# Reading the interface between a minibinder and ribosomal protein bL21

The target is bL21, a protein of the large ribosomal subunit, here from bacteria of the candidate phyla. Its site consists of beta strands and neighboring loops, where hydrophobic side chains lie among polar and charged ones.

Target sequence: MKKAVITTGGKQYIVAEGDTLQVELLSEDKTVTFEPLLVIDGDKTLVGTPVVTGAKVTAKVDEQDVKTDKVVSIRYKAKKRVHKTRGHRQRKTTITISKIV

The starting minibinder, 85 residues long: GREVAREFYRLLLRNRDNPNARRNLRLLERRGVDLREDIEIRQGERERIRGRDKFLVLFYDPETRKNYSILVDKDFRVRAMNEGQ

The predicted pose of the binder on its target:
């Protein structure tokens, strides 16, 4: 099974084909392509400097704009008096990894 | 996942005085990575490659301000390393 390390939004993720994950908000709404930093392909390992030239990770965008308020909601209930920045919800993109080549 | 990364971190701390572990970590040290307690392990996965278990670990080093990806076997031999951004 192929695995790769991708970077987006200042964070890195270990991914495999078929994985669904939330990443920092992306502008793409259908497909996105990443250049991986590292690829494990069976017994072979490819290491980027910084990216693995010629390798691509393709993902489907399942939900381009997912607004989350879990952090805000927990603070609100836990303290009764919550000092939060108004209107700031974290925005994420849900993607599914379709191909690692 | 995160649980595997914490398992790897505990294994590293348990073996930090092991001469074989220190010798095998020299490649990381030559690249400026110091696996002291102040590194931040973000993610880890156990990989089986040619019948051997290895750890794929993502960590952040606040001293270098870089994110790293390493593939290391259980005797701490580094098999692959990316010093990303």
């Amino acid at each position: 099974m192929k695995k790769a390390v991708i970077t987006t939004g200042g964070k890195q993720y270990i991914v495999a084909e078929g994985d669904t994950l939330q990443v920092e908000l992306l502008s793409e709404d259908k497909t996105v392509t990443f250049e991986p930093l590292l690829v494990i392909d069976g017994d072979k390992t490819l290491v980027g400097t910084p990216v693995v030239t010629g390798a691509k990770v393709t993902a489907k965008v399942d939900e381009q704009d997912v607004k989350t308020d879990k952090v805000v909601s927990i603070r609100y209930k836990a303290k009764k008096r919550v000092h939060k920045t108004r209107g700031h919800r974290q925005r994420k993109t849900t993607i599914t990894i379709s191909k690692i080549v | 996942g995160r649980e595997v990364a914490r398992e790897f971190y505990r294994l590293l701390l348990r073996n930090r005085d092991n001469p074989n572990a220190r010798r095998n970590l020299r490649l990381l040290e030559r690249r400026g990575v110091d696996l002291r307690e102040d590194i931040e392990i973000r993610q880890g996965e156990r990989e089986r490659i040619r019948g051997r278990d290895k750890f794929l670990v993502l960590f952040y080093d606040p001293e270098t301000r870089k994110n790293y990806s390493i593939l290391v076997d259980k005797d701490f031999r580094v098999r692959a390393m990316n010093e990303g951004q």

All structures and binding changes described here are computational predictions, not experimental observations. Each mutant carries substitutions in the binder and is compared with the template, the best design up to that point.

## The binder's sheet and its rim

The first mutant changes leucine 58 to valine and asparagine 82 to histidine, and predicted binding is reduced. Leu58, on the binder's second strand, lies against target Val5, Gln12, Tyr13 and Ile14. Asn82, on its fourth, hydrogen-bonds to the target backbone at Leu37, Gly48 and Pro50. The mutant has no reliable modelled placement, and this pair cannot separate the two effects.

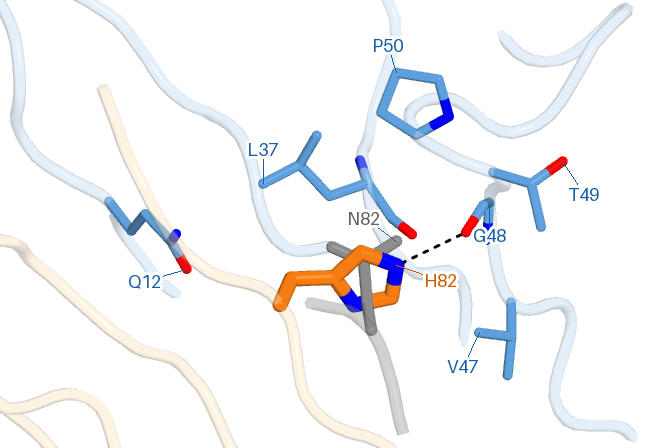
Asparagine 82 to histidine, with the old side chain gray, the new one orange and target residues, including Leu37, Gly48 and Pro50, blue. These views use one predicted model apiece and draw its polar contacts as dashes; the description keeps to bonds found in a majority of the models.

Changing glutamine 43 to leucine and glutamate 47 to arginine, both on the first strand, is expected to hurt badly. Leucine cannot make glutamine's side-chain hydrogen bond to the backbone of target Ile14, and arginine puts a positive charge where glutamate forms a salt bridge with target Lys3. Either could matter, though the new pose is too uncertain to read.

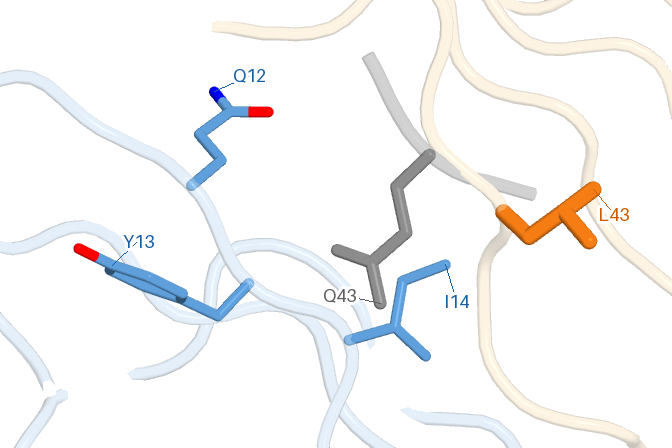
Glutamine 43 to leucine, overlaid on the template's pose near target Gln12, Tyr13 and Ile14.

On its own, leucine 58 to valine gives what is expected to be a weaker binder. No dependable pose emerges, but the shorter side chain probably covers less of the patch between target Val5 and Ile14. In this template, the substitution is costly even without histidine at binder position 82.

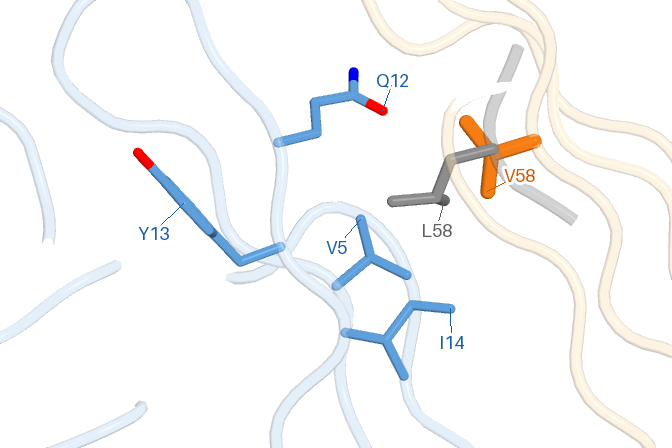
Leucine 58 to valine, overlaid on the template's pose beside target Val5, Gln12, Tyr13 and Ile14.

With arginine 31 to lysine and arginine 42 to leucine, predicted binding is essentially unchanged. These positions, in the second helix and first strand, make no lasting contact with the target before or after. Elsewhere, binder Leu56 picks up target Leu38, while binder Asn82 loses its hydrogen bond to target Pro50. The starting design remains the template.

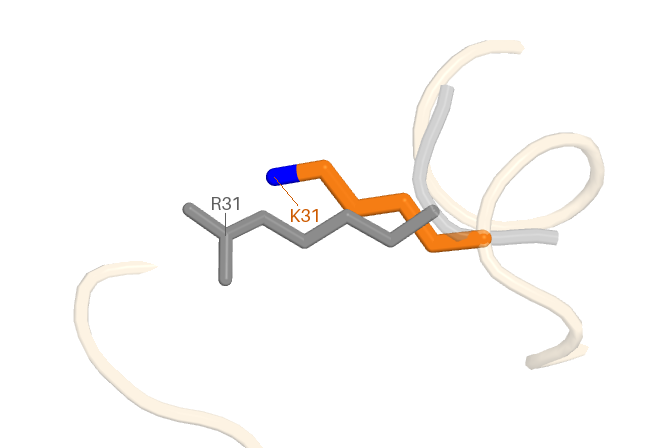
Arginine 31 to lysine, with no target residue near enough to draw.

Next come arginine 50 to valine and serine 69 to aspartate, which sharply reduce predicted binding. The binder's loop residue Arg50 rests on target Asp43 and bonds to it through its own backbone. Ser69, on the third strand, touches target Val5 and hydrogen-bonds to target Gln12. A charge beside that valine may be costly, but the mutant cannot be placed well enough to tell.

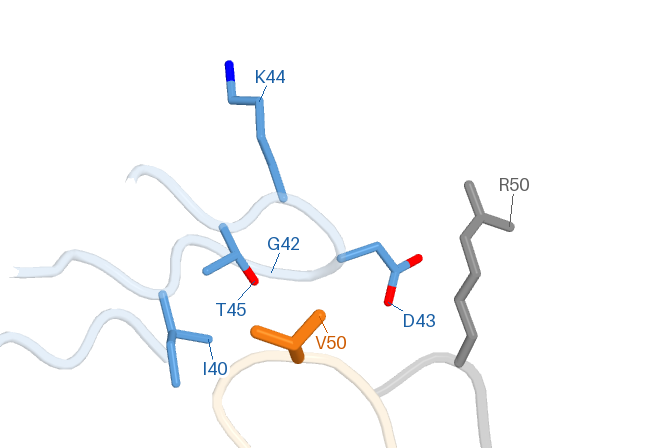
Arginine 50 to valine, overlaid on the template's pose near target Ile40, Asp43 and Thr45.

## The fourth strand and its neighbors

Changing glycine 44 to alanine and asparagine 82 to valine is expected to help greatly. Ala44, on the first strand, has no persistent target contact. Val82 gives up asparagine's hydrogen bonds but stays against target Leu37, where a compact hydrophobic group plausibly fits better than an amide. Both new residues also suit strands better than those they replace, so the credit cannot be divided. This mutant becomes the template.

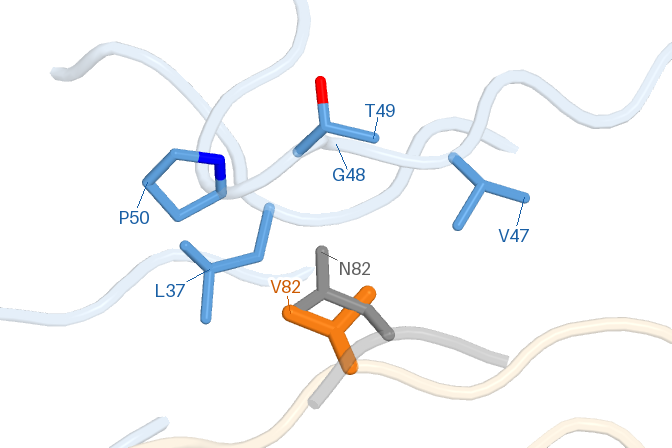
Asparagine 82 to valine beside target Leu37, Val47, Gly48 and Pro50.

Pairing leucine 58 to valine with glycine 84 to threonine improves predicted binding. Binder Val58 keeps target Gln12 and Ile14 but loses Val5 and Tyr13. On the fourth strand, where glycine only grazes target Gln12, Thr84 hydrogen-bonds to it and leans on target Leu37. Binder Ser69 also gains contact with target Val5 and a backbone hydrogen bond to Gln12.

Since valine alone is unfavorable in the starting design, threonine may supply the gain, although the changed template could also accommodate valine better. Both substitutions are carried forward.

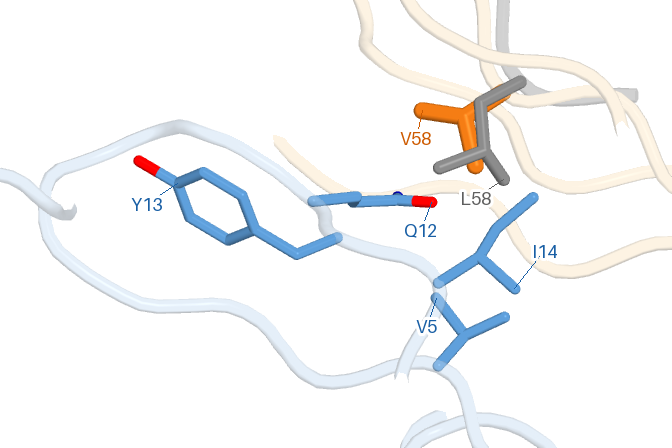
Leucine 58 to valine among target Val5, Gln12, Tyr13 and Ile14.

A mutant with glutamate 47 to glutamine and valine 82 to tryptophan is expected to be a much weaker binder. Glutamine removes the charge that pairs with target Lys3, and tryptophan may be too large for valine's place against target Leu37 and Pro50. Without a trustworthy pose, both explanations remain inferences.

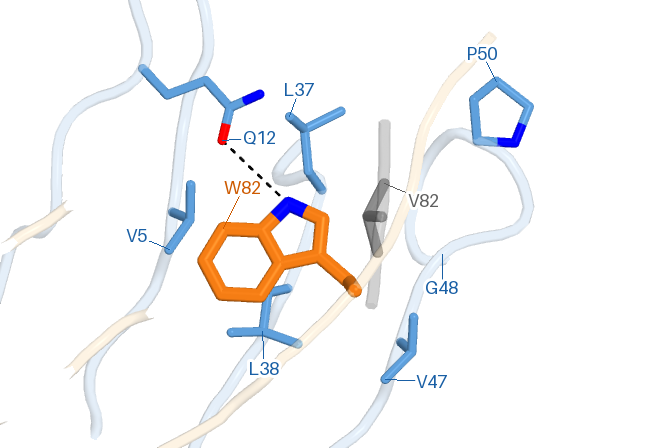
Valine 82 to tryptophan near target Leu37, Leu38, Val47 and Pro50.

## Along the first and third strands

Glutamate 45 to lysine, together with asparagine 67 to serine, greatly reduces predicted binding. In the template, binder Glu45 lies against target Ile14, while Asn67, on the third strand, hydrogen-bonds to target Gly10 and Gln12. Serine may be too short to reach the Gly10 backbone, and lysine may be unwelcome near target Lys3. The mutant's own contacts are unresolved.

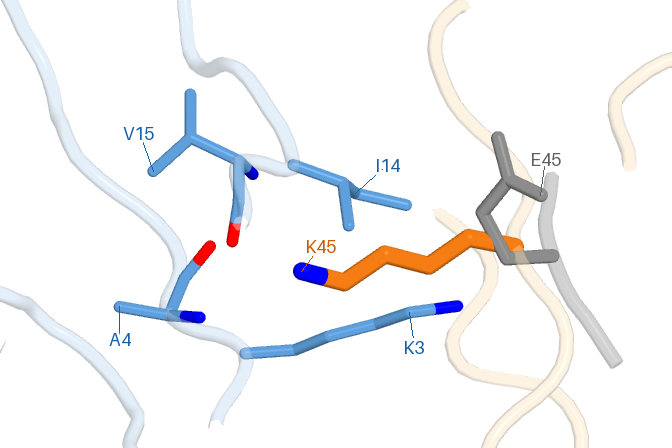
Glutamate 45 to lysine, overlaid on the template's pose near target Lys3 and Ile14.

The single substitution of glutamate 47 to proline is expected to hurt severely. Glutamate supplies both the salt bridge to target Lys3 and contact with target Ile40. Proline has no charge and lacks the backbone NH used in strand pairing, so it may disturb the binder's sheet too. No convincing placement is found.

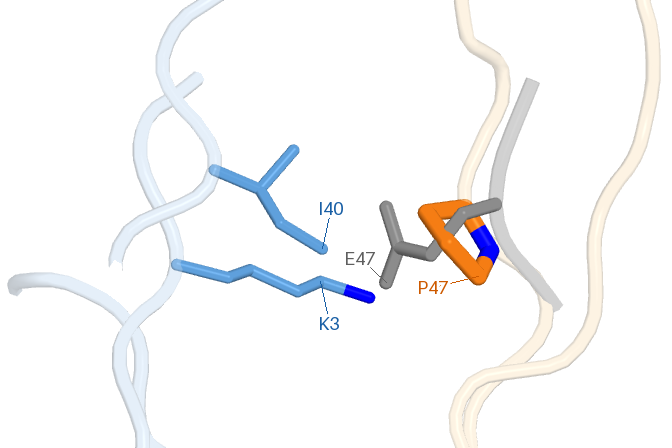
Glutamate 47 to proline, overlaid on the template's pose beside target Lys3 and Ile40.

Changing glutamate 47 to aspartate and methionine 81 to glycine also lowers predicted binding steeply. Aspartate keeps the charge but is a carbon shorter, perhaps too short for target Lys3 and Ile40. Binder Met81 only brushes target Val47, yet glycine could loosen the fourth strand. With the pose uncertain and the changes paired, aspartate cannot take all the blame.

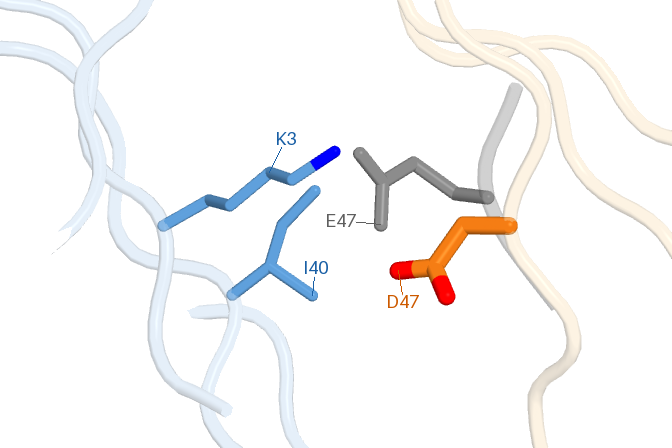
Glutamate 47 to aspartate, overlaid on the template's pose beside target Lys3 and Ile40.

With isoleucine 49 to threonine and leucine 71 to phenylalanine, the design is expected to bind far more weakly. Both original residues touch target Ile40, from the first and third strands respectively, and Ile49 also meets target Asp43. A smaller polar group and a bulkier ring could spoil this hydrophobic cluster, though no reliable model shows how.

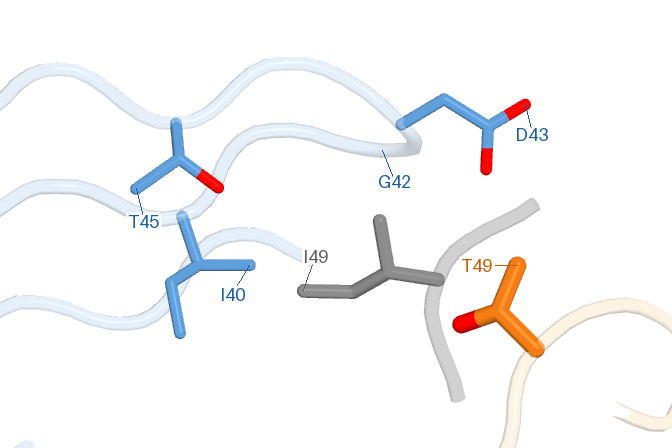
Isoleucine 49 to threonine, overlaid on the template's pose near target Ile40, Gly42 and Asp43.

## The first helix

Changing asparagine 15 to alanine improves predicted binding. Neither residue has a stable contact with the target, so direct contacts do not explain the result. Alanine favors helices and may steady the binder's fold, and at the interface binder Val82 gains a backbone hydrogen bond to target Gln12. Ala15 joins the template.

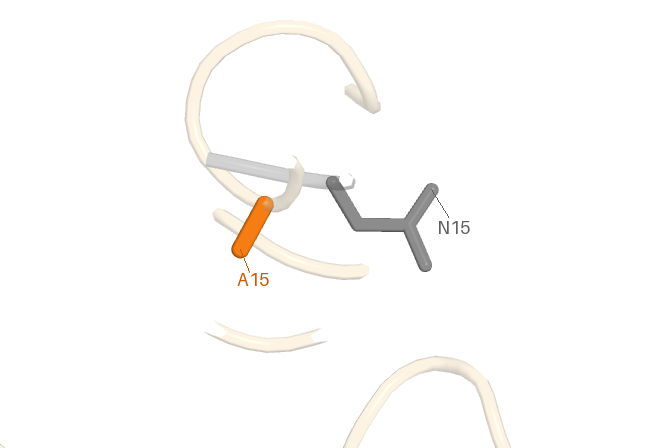
Asparagine 15 to alanine, with no target residue near enough to draw.

## Across the sheet, from target Gln12 to Asp43

Arginine 50 to histidine with valine 58 to tryptophan is expected to hurt considerably. His50 keeps the binder's contacts with target Asp43 and adds a hydrogen bond to that residue's backbone. Trp58 retains target Gln12 but trades Ile14 for Lys11 and Tyr13. Binder Leu56 shifts from target Val5 to Ile40, and links to target Gly10 and Val47 disappear, suggesting that the large ring displaces the sheet.

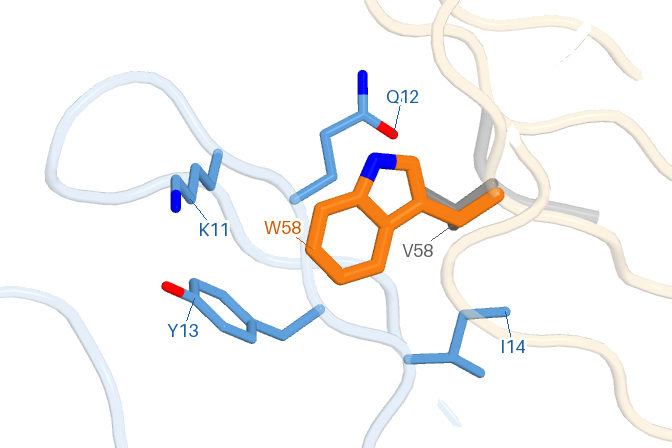
Valine 58 to tryptophan beside target Lys11, Gln12, Tyr13 and Ile14.

After arginine 50 to proline and leucine 71 to lysine, predicted binding is much reduced. Proline constrains the loop whose backbone bonds to target Asp43, while lysine brings a charge to the hydrophobic contact with target Ile40. Both are plausible costs, but the mutant's position on the target is unclear.

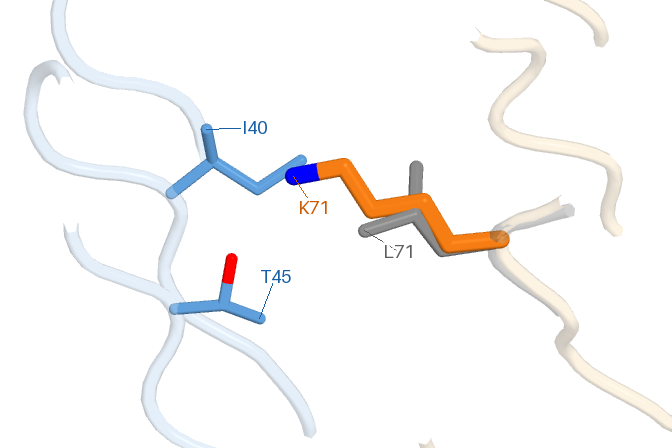
Leucine 71 to lysine, overlaid on the template's pose near target Ile40 and Thr45.

Changing arginine 42 to glutamine and glutamate 47 to lysine is expected to give a far weaker binder. Position 42 loses only a glancing contact with target Lys11. Binder Lys47 still touches target Ile40 and bonds to the backbone of target Met1, but the Lys3 salt bridge is gone, as is the bond from binder Val82 to target Gln12. The charge reversal seems the likelier cause, though it is not isolated.

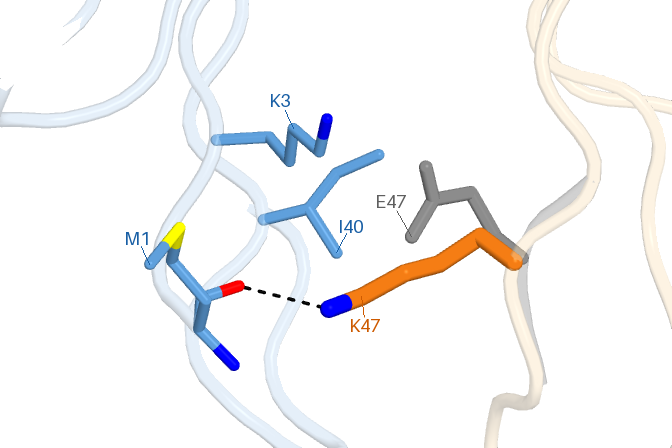
Glutamate 47 to lysine near target Met1, Lys3 and Ile40, with the template overlaid on the mutant's pose.

Combining arginine 46 to glutamate with valine 58 to leucine reduces predicted binding. Binder position 46 only skims target Lys3 either way. Leucine recovers target Val5 and Tyr13, but binder Asn67 loses its hydrogen bonds to target Gly10 and Gln12, and binder Ser69 loses its backbone bond to Gln12. In this template, the longer side chain may hold the third strand away from the target.

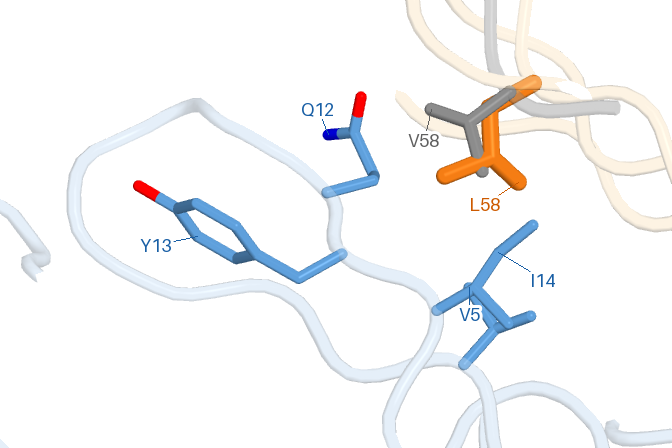
Valine 58 to leucine among target Val5, Gln12, Tyr13 and Ile14.

Glutamate 47 to tryptophan plus alanine 80 to histidine is expected to hurt a great deal. Trp47 spreads over target Met1, Lys3 and Ile40 and bonds to the Gly42 backbone, while His80 reaches beyond target Val47 to Leu37 and Leu38. However, the salt bridge is lost, binder Asn67 leaves target Gln12, and binder Ser69 leaves target Val5. The added contacts apparently cannot make up for these losses.

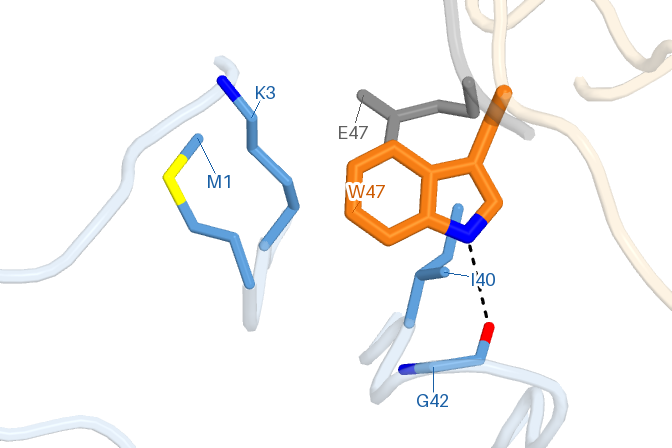
Glutamate 47 to tryptophan beside target Met1, Lys3, Ile40 and Gly42.

## The interface as a whole

The best design overall carries asparagine 15 to alanine, glycine 44 to alanine, leucine 58 to valine, asparagine 82 to valine and glycine 84 to threonine. It is expected to be a much stronger binder than the starting design, and its interface is modelled with confidence.

Its sequence: GREVAREFYRLLLRARDNPNARRNLRLLERRGVDLREDIEIRQAERERIRGRDKFLVVFYDPETRKNYSILVDKDFRVRAMVETQ

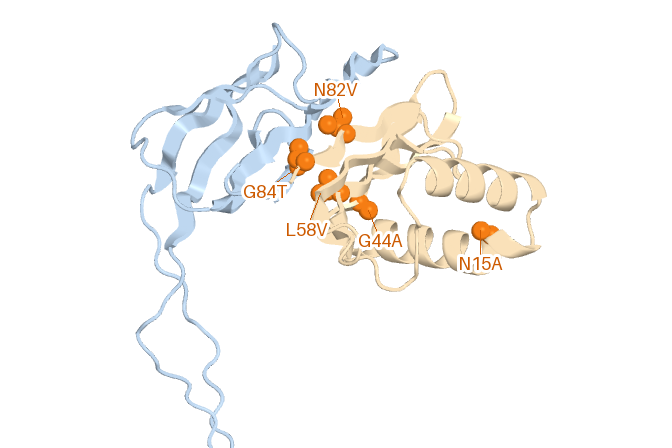
The final complex, with the target pale blue, the binder pale orange and side chains that differ from the start as orange spheres.

Along the target stretch from Gly10 to Ile14, the predictions favor hydrogen-bonding residues: binder Gln43 for the Ile14 backbone, and Asn67, Ser69 and Thr84 around target Gln12. Binder Glu45, Leu56 and position 58 cover target Ile14. Position 58 suits a modest aliphatic side chain, with the choice of leucine or valine apparently depending on the surrounding design.

On the hydrophobic surface nearby, they favor compact nonpolar residues: binder Val82 against target Leu37 and Pro50, Ala80 against target Val47, and Ile49 and Leu71 around target Ile40. At the rim, they favor binder Glu47 opposite target Lys3, and a backbone at binder position 50 that can bond to target Asp43. Away from the site, alanine is preferred to asparagine at binder position 15.

Above all, the predictions argue against replacing Glu47, since every mutant lacking it fares far worse, although only proline is tested alone. Mutants that bring bulky rings, prolines or new charges into the contact surface also fare poorly, even when they touch more of the target.